# Minibinder variants against an HMA domain-containing protein

The target is an HMA domain-containing protein from Parolsenella catena.

Target sequence: MPARDPLGRRGGDCAAGANDNIEKGCIMNYTIKTQGIMCGHCEAKVESALLAVAGVTDAEADHETNVVTVEAEGVEPEQLKAAIEGASDTYKVLEVAAQ

Starting binder: SSNLSYLVNAIYNEMKKEVEKVLKEKGKISEKEAKKIMKDMVKIVRKQLSGLSEEDQKKVIKEAIDKFLDYVEEILAKN

Predicted complex (target, then binder):
Amino acid sequence: MPARDPLGRRGGDCAAGANDNIEKGCIMNYTIKTQGIMCGHCEAKVESALLAVAGVTDAEADHETNVVTVEAEGVEPEQLKAAIEGASDTYKVLEVAAQ
Amino acid sequence: SSNLSYLVNAIYNEMKKEVEKVLKEKGKISEKEAKKIMKDMVKIVRKQLSGLSEEDQKKVIKEAIDKFLDYVEEILAKN
Repeated sequence: MPARDPLGRRGGDCAAGANDNIEKGCIMNYTIKTQGIMCGHCEAKVESALLAVAGVTDAEADHETNVVTVEAEGVEPEQLKAAIEGASDTYKVLEVAAQ
Repeated sequence: SSNLSYLVNAIYNEMKKEVEKVLKEKGKISEKEAKKIMKDMVKIVRKQLSGLSEEDQKKVIKEAIDKFLDYVEEILAKN
């Protein structure tokens, strides 16, 4: 019987010991190229819209590079795009790359 | 969405309480500190909202964040 490690996961199903790939419940990192993010307030707005998406555990937007990085589990790239573009009509997602 | 407003207000008020705590301790708060409070609270409440549909969770969290951002803007503008 594989040991269930309650300390390694907070109710996730990645504890099965074969979780070295992209699965539901595993944290994935995304790098998102955008345009229209102009200042620190815009960064906070984008970050909050992303954090509202279920499964997003962290988000950082950078108005100088217009690169947004996201940590998430069980999230599709389209959800991240919709969240960013939904925060303002001026924000545009150019590319979402999973790491 | 109208039935979710009490959850929105509860989450918003919890974030405000954390900001008020920092203001009492330090006399001011930075944008970075306010964002950290927001991010930490969202992580906590997402677990507590798991009984709601995914769409309702997103609505509640987004509305609470929007209210909080307005509050933070007011706080920062009053420097």

All structures and binding changes here are computed predictions, not laboratory measurements.

Variant 1. In the predictions, M38L with K43E appears to compromise binding. In the starting design, the first baseline, M38 of the binder's second helix rests against target S48, while binder K43 has no lasting contact. The variant cannot be placed confidently on the target, so contacts do not explain the loss.

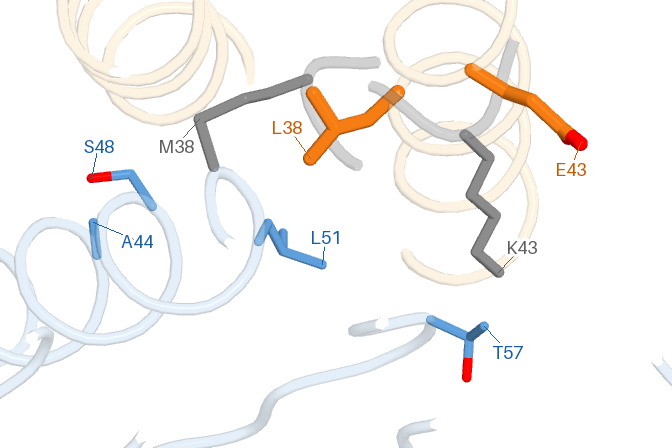
M38L and K43E near target A44, S48, L51 and T57, with old side chains gray, new ones orange and target residues blue. Dashes in these pictures mark polar contacts in a single prediction; the text goes by what most predictions agree on, which may be fewer bonds.

Variant 2. Introduced together, K39H and R46Y give a lower predicted affinity. On the binder's second helix, K39 touches target L51 and forms salt bridges with target D58 and E60, while R46 hydrogen-bonds to the backbone of target L51 and V53. No reliable binding position emerges for the variant, perhaps because neither ring replaces a long, positively charged side chain.

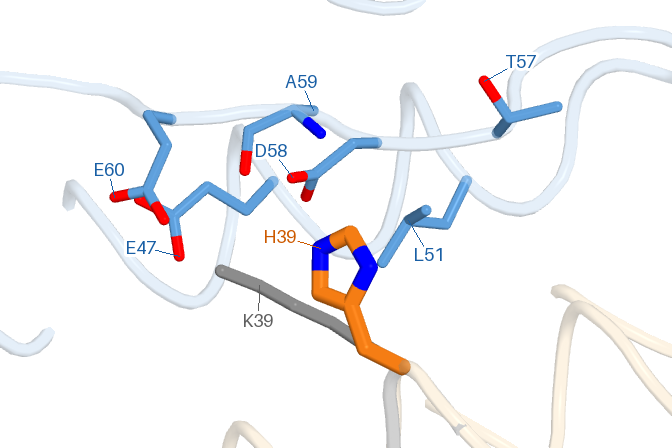
K39H, laid onto the earlier design's pose, near target E47, L51, D58 and E60.

Variant 3. The changes are E14D and E31M, and the modelled hold on the target is much tighter. Binder position 14, in the first helix, stays out of contact. Binder E31 only grazes target A44, whereas M31 settles against target G40. Binder K35 adds a salt bridge with target E43, and binder K39 loses its bridge to target D58. Removing a negative charge near an acidic surface may help, though neither change is tested alone. This becomes the baseline.

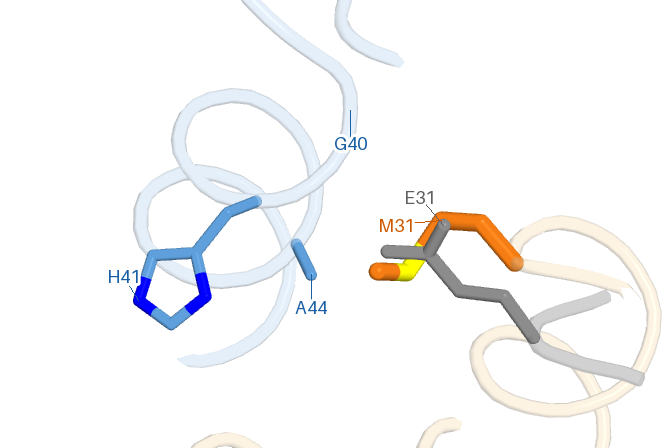
E31M near target G40, H41 and A44.

Variant 4. For K58S with I65L, the computed verdict is beneficial. In the binder's third helix, K58 merely brushes target A52 and V53, whereas the short S58 hydrogen-bonds to the A52 backbone, a plausible source of the gain. Binder L65 lies against target S48, as isoleucine did. Binder K39 regains its bridge to target D58, while M31 slips off target G40. Both changes join the baseline.

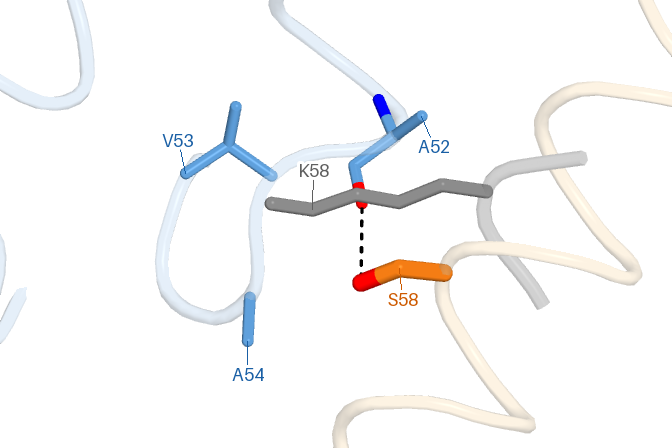
K58S near target A52, V53 and A54.

Variant 5. Following K39Q, R46K and L69F, predicted affinity falls sharply from the baseline. Binder K39 bridges target E47, D58 and E60; neutral Q39 hydrogen-bonds to E47 but forms no salt bridges. Binder K46 still reaches the target backbone, trading A52 for V56. In the third helix, binder F69 adds target H41 to leucine's contacts with A44 and K45. The lost charge pairing is a likely cost.

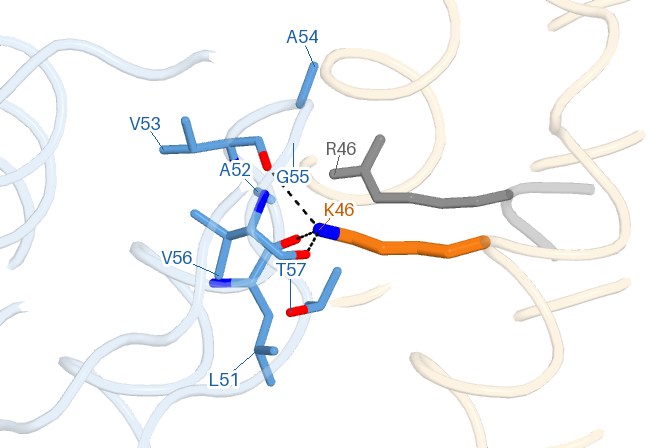
R46K beside target L51, A52, V53 and V56.

Variant 6. Against the baseline, D40E with Q48N and K59R is predicted to be about equivalent. None of these binder positions holds a steady contact before or after, and each keeps its charge. Binder K62 loses its contacts with target A49 and A52 at no evident cost. The baseline stays.

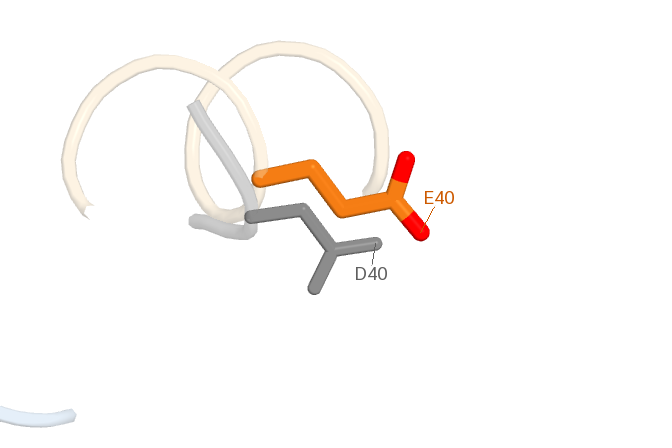
D40E, with no target residue close enough to draw.

Variant 7. In the model, L7R with M38H appears to compromise binding severely. Binder position 7 remains off the interface. Binder M38 spans target A44, E47, S48 and L51, but H38 reaches only S48, and binder K39 loses its bridge to E47. A rigid, polar ring probably covers this stretch of target helix less well than flexible methionine, although R7 could also disturb the binder's fold.

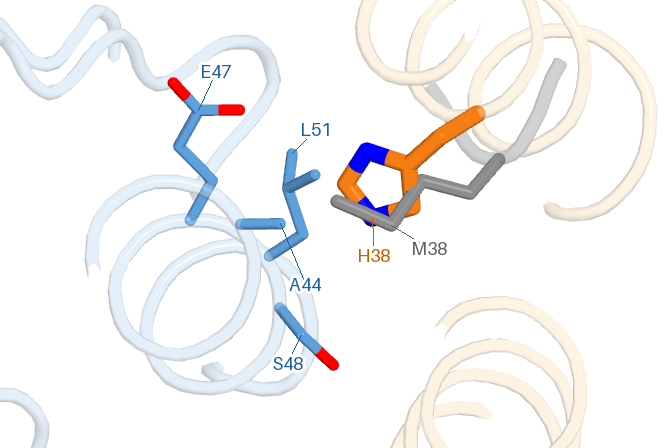
M38H against target A44, E47, S48 and L51.

Variant 8. Placed in the binder, K43E and L69Q give a far lower predicted affinity. Binder position 43 loses a glancing contact with target T57. Binder Q69 keeps target K45 and hydrogen-bonds to S48, but gives up leucine's contact with A44. Binder K35 swings from target E43 and E47 to D58 and E60. Lost nonpolar packing and added negative charge may both contribute.

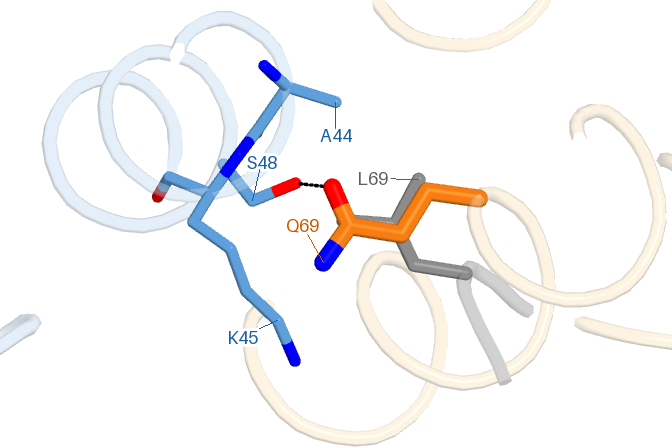
L69Q near target A44, K45 and S48.

Variant 9. The changes are E54K and S58A, and the predicted grip is looser. Binder position 54, in the third helix, leans on target A54 with either charge. Binder A58 lacks serine's hydroxyl and only skims target A52, whose backbone also loses its bond to binder R46. This supports a role for the serine hydrogen bond without isolating it.

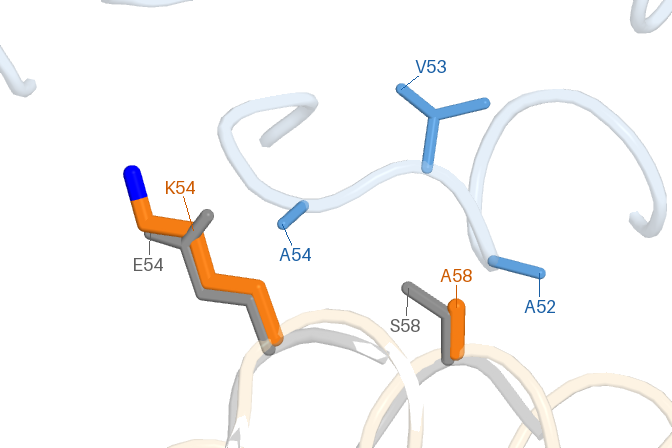
S58A and E54K near target A52, V53 and A54.

Variant 10. For K39W, V42Y and E73S together, the modelled verdict is strongly detrimental. Binder W39 lies on target L51, D58 and A59 but forms none of lysine's salt bridges. Binder Y42 keeps valine's contact with target L51 and adds a bond to the V56 backbone, while binder S73 nearly loses glutamate's contact with target H41. The new aromatic contacts seem a poor trade for those given up.

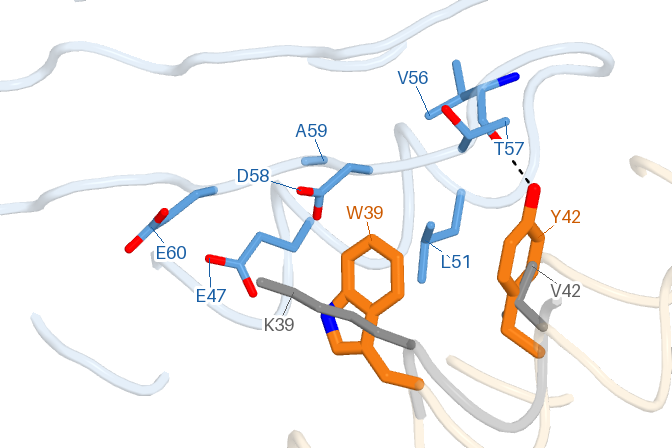
K39W and V42Y near target E47, L51, V56, D58 and E60.

Variant 11. Following K35R and K62V, computed affinity decreases. Binder R35 retains lysine's salt bridges with target E43 and E47 and adds a bond to the A61 backbone. Binder V62 touches target A52 but, unlike lysine, misses A49. These modest differences do not clearly explain the decline.

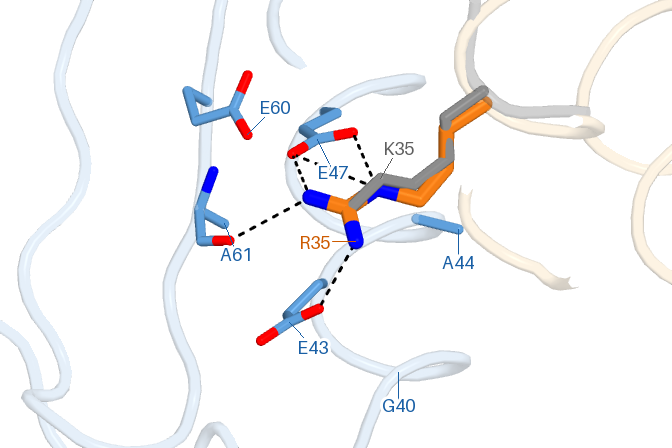
K35R near target E43, A44, E47 and A61.

Variant 12. Relative to the baseline, K39I with L65Y is predicted to bind more weakly. Binder I39 makes only faint contacts, losing the salt bridges and lysine's hydrogen bond to the target A59 backbone. Binder Y65 extends from target S48 to L51, which apparently does not compensate for a nonpolar residue facing the acidic patch.

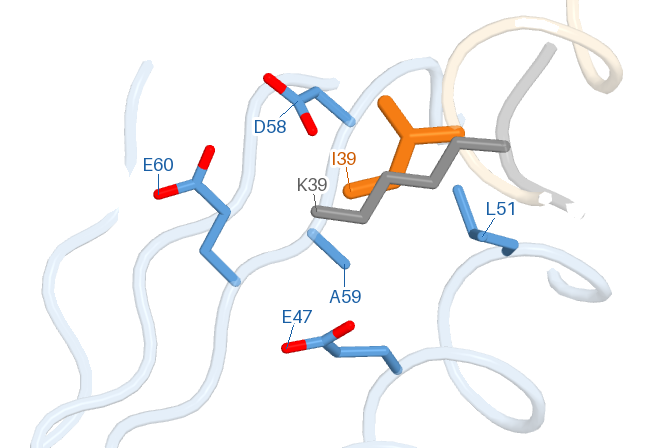
K39I near target E47, L51, D58, A59 and E60.

Variant 13. According to the predictions, K39D with R46T and L65K greatly compromises binding. The variant has no dependable position on the target, so its contacts are unknown. Plausibly, binder D39 repels the acids that lysine paired with, T46 is too short for arginine's backbone bonds, and K65 puts a charge where leucine met target S48.

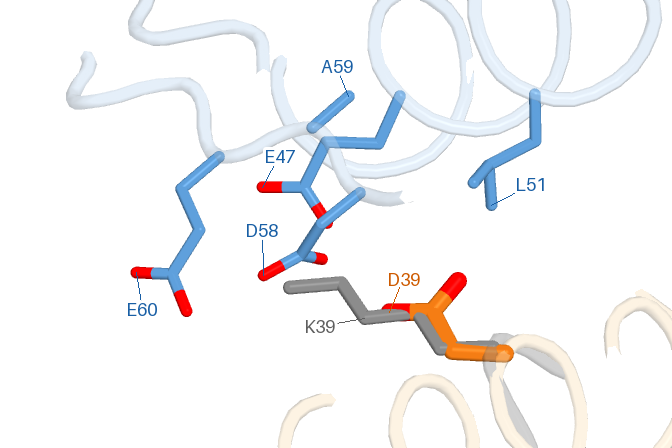
K39D, laid onto the earlier design's pose, near target E47, D58 and E60.

Variant 14. Together, M31Y and K39Y give a reduced modelled affinity. Binder Y31 sits more fully against target G40 and H41 than methionine does. Binder Y39, however, contacts only target L51, abandoning E47, D58 and E60. Again, added packing does not seem to repay the lost salt bridges.

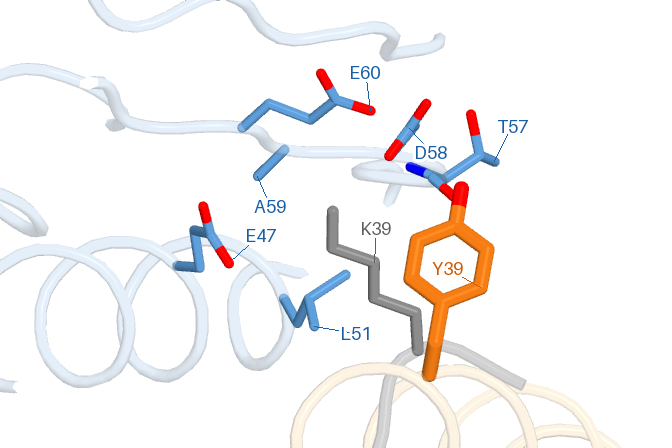
K39Y near target E47, L51, D58 and E60.

Variant 15. The changes are M15L, E54D and K62A, and the predicted hold is tighter. Binder position 15 stays away from the target, and binder D54 keeps glutamate's contact with target A54. Binder A62 only brushes target A52, where lysine lay against both A49 and A52. The contacts do not account for the gain, though helix-favoring alanine might steady the binder. All three changes enter the baseline.

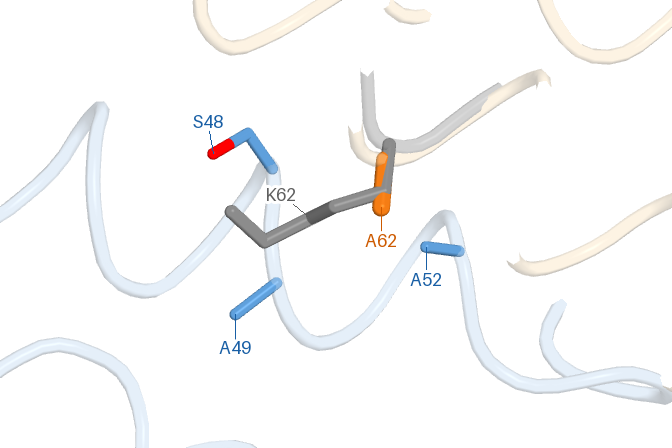
K62A near target S48, A49 and A52.

Variant 16. For K36R with K59R, the computed verdict is essentially inconsequential. Both binder positions keep their positive charge, and neither engages the target steadily with either side chain. The baseline is unchanged.

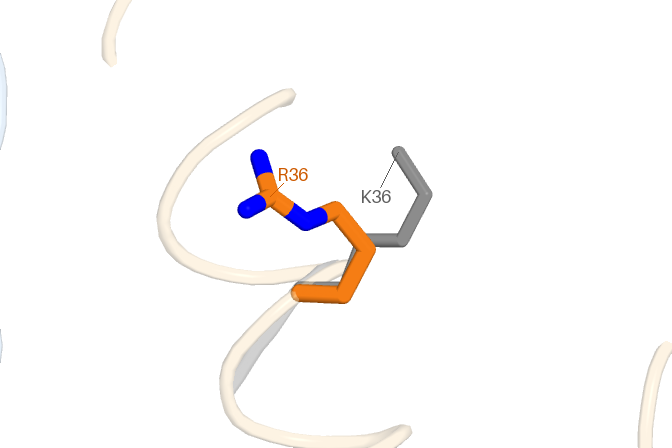
K36R, with no target residue near enough to show.

Variant 17. Following R46A, A62V and L69K, predicted affinity drops steeply, and the binder cannot be positioned with confidence. Binder A46 cannot supply arginine's hydrogen bonds to target L51, A52 and V53. Binder K69 might repel target K45, which leucine lay against, and V62 adds bulk beside target A52. Any of these could contribute.

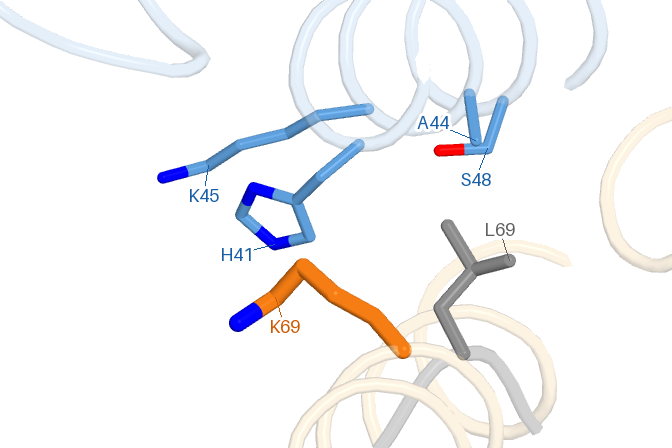
L69K near target H41, A44, K45 and S48.

Variant 18. Compared with the baseline, E25A with L76M is modelled as roughly equivalent. These positions, in the binder's first and third helices, have no sustained target contact before or after, which probably explains the tolerance. Neither change is kept.

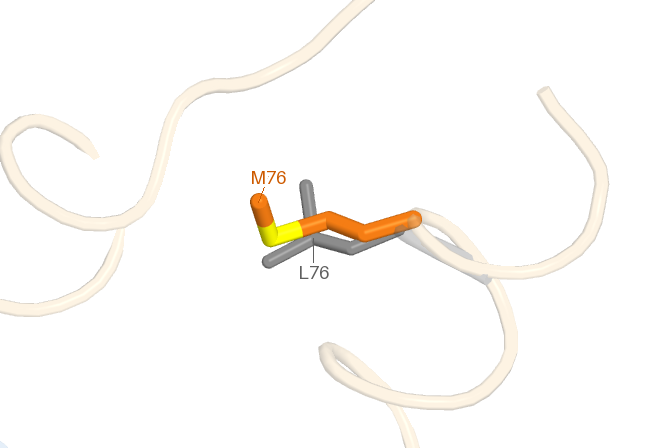
L76M, with no target residue within drawing range.

Variant 19. In the predictions, I61N with D70N appears to weaken binding. Binder N61 still meets target A52, and binder position 70 remains out of contact. Binder R46, however, loses its bonds to the backbone of target L51, A52 and V53, although binder S58 gains one to target A54. The nonpolar isoleucine may help hold this end of the interface in register.

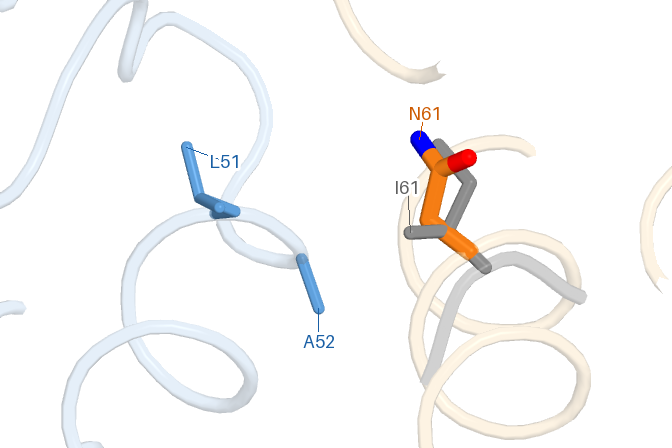
I61N near target L51 and A52.

The best design is variant 15, carrying E14D, M15L, E31M, E54D, K58S, K62A and I65L. It is predicted to bind far better than the start, with a confidently modelled interface.

Final binder: SSNLSYLVNAIYNDLKKEVEKVLKEKGKISMKEAKKIMKDMVKIVRKQLSGLSDEDQSKVIAEALDKFLDYVEEILAKN

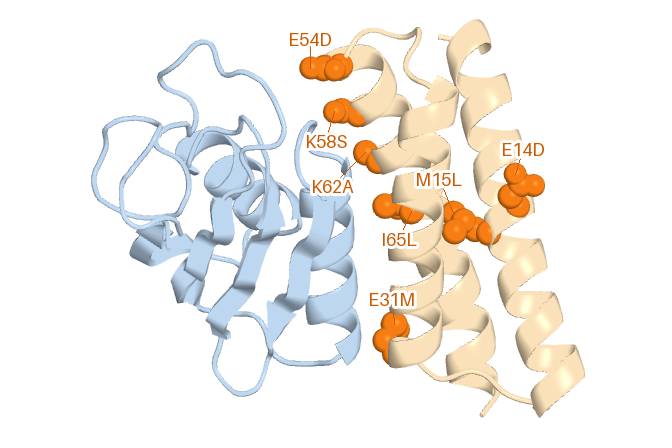
The final complex, with the target pale blue, the binder pale orange and side chains that differ from the start as orange spheres.

The predictions favor a binder whose second and third helices cover the target helix from H41 to A52 and reach the neighboring strand. Every variant combines changes, so preferences at single positions are inferences.

Positive charge appears central. Binder K35 pairs with target E43 and E47, and binder K39 with target E47, D58 and E60. Binder R46 hydrogen-bonds to the target backbone where the helix ends, at L51, A52 and V53, and the small S58 also bonds to A52. Every variant replacing K39 or R46 is predicted to bind less well.

Elsewhere, the models favor nonpolar, nonaromatic side chains: binder M31 by target H41, M38 across target E47, S48 and L51, V42 on target L51, I61 on target A52, L65 on target S48, and L69 on target A44 and K45. At the edges, the favored design has binder D54 against target A54, E73 hydrogen-bonded to target H41, and a small alanine at binder position 62.

The predictions argue against neutral or acidic residues at binder position 39, polar replacements at 38, 61, 65 and 69, and trading salt bridges for aromatic bulk. Conservative changes away from the interface, made on their own, have little predicted effect.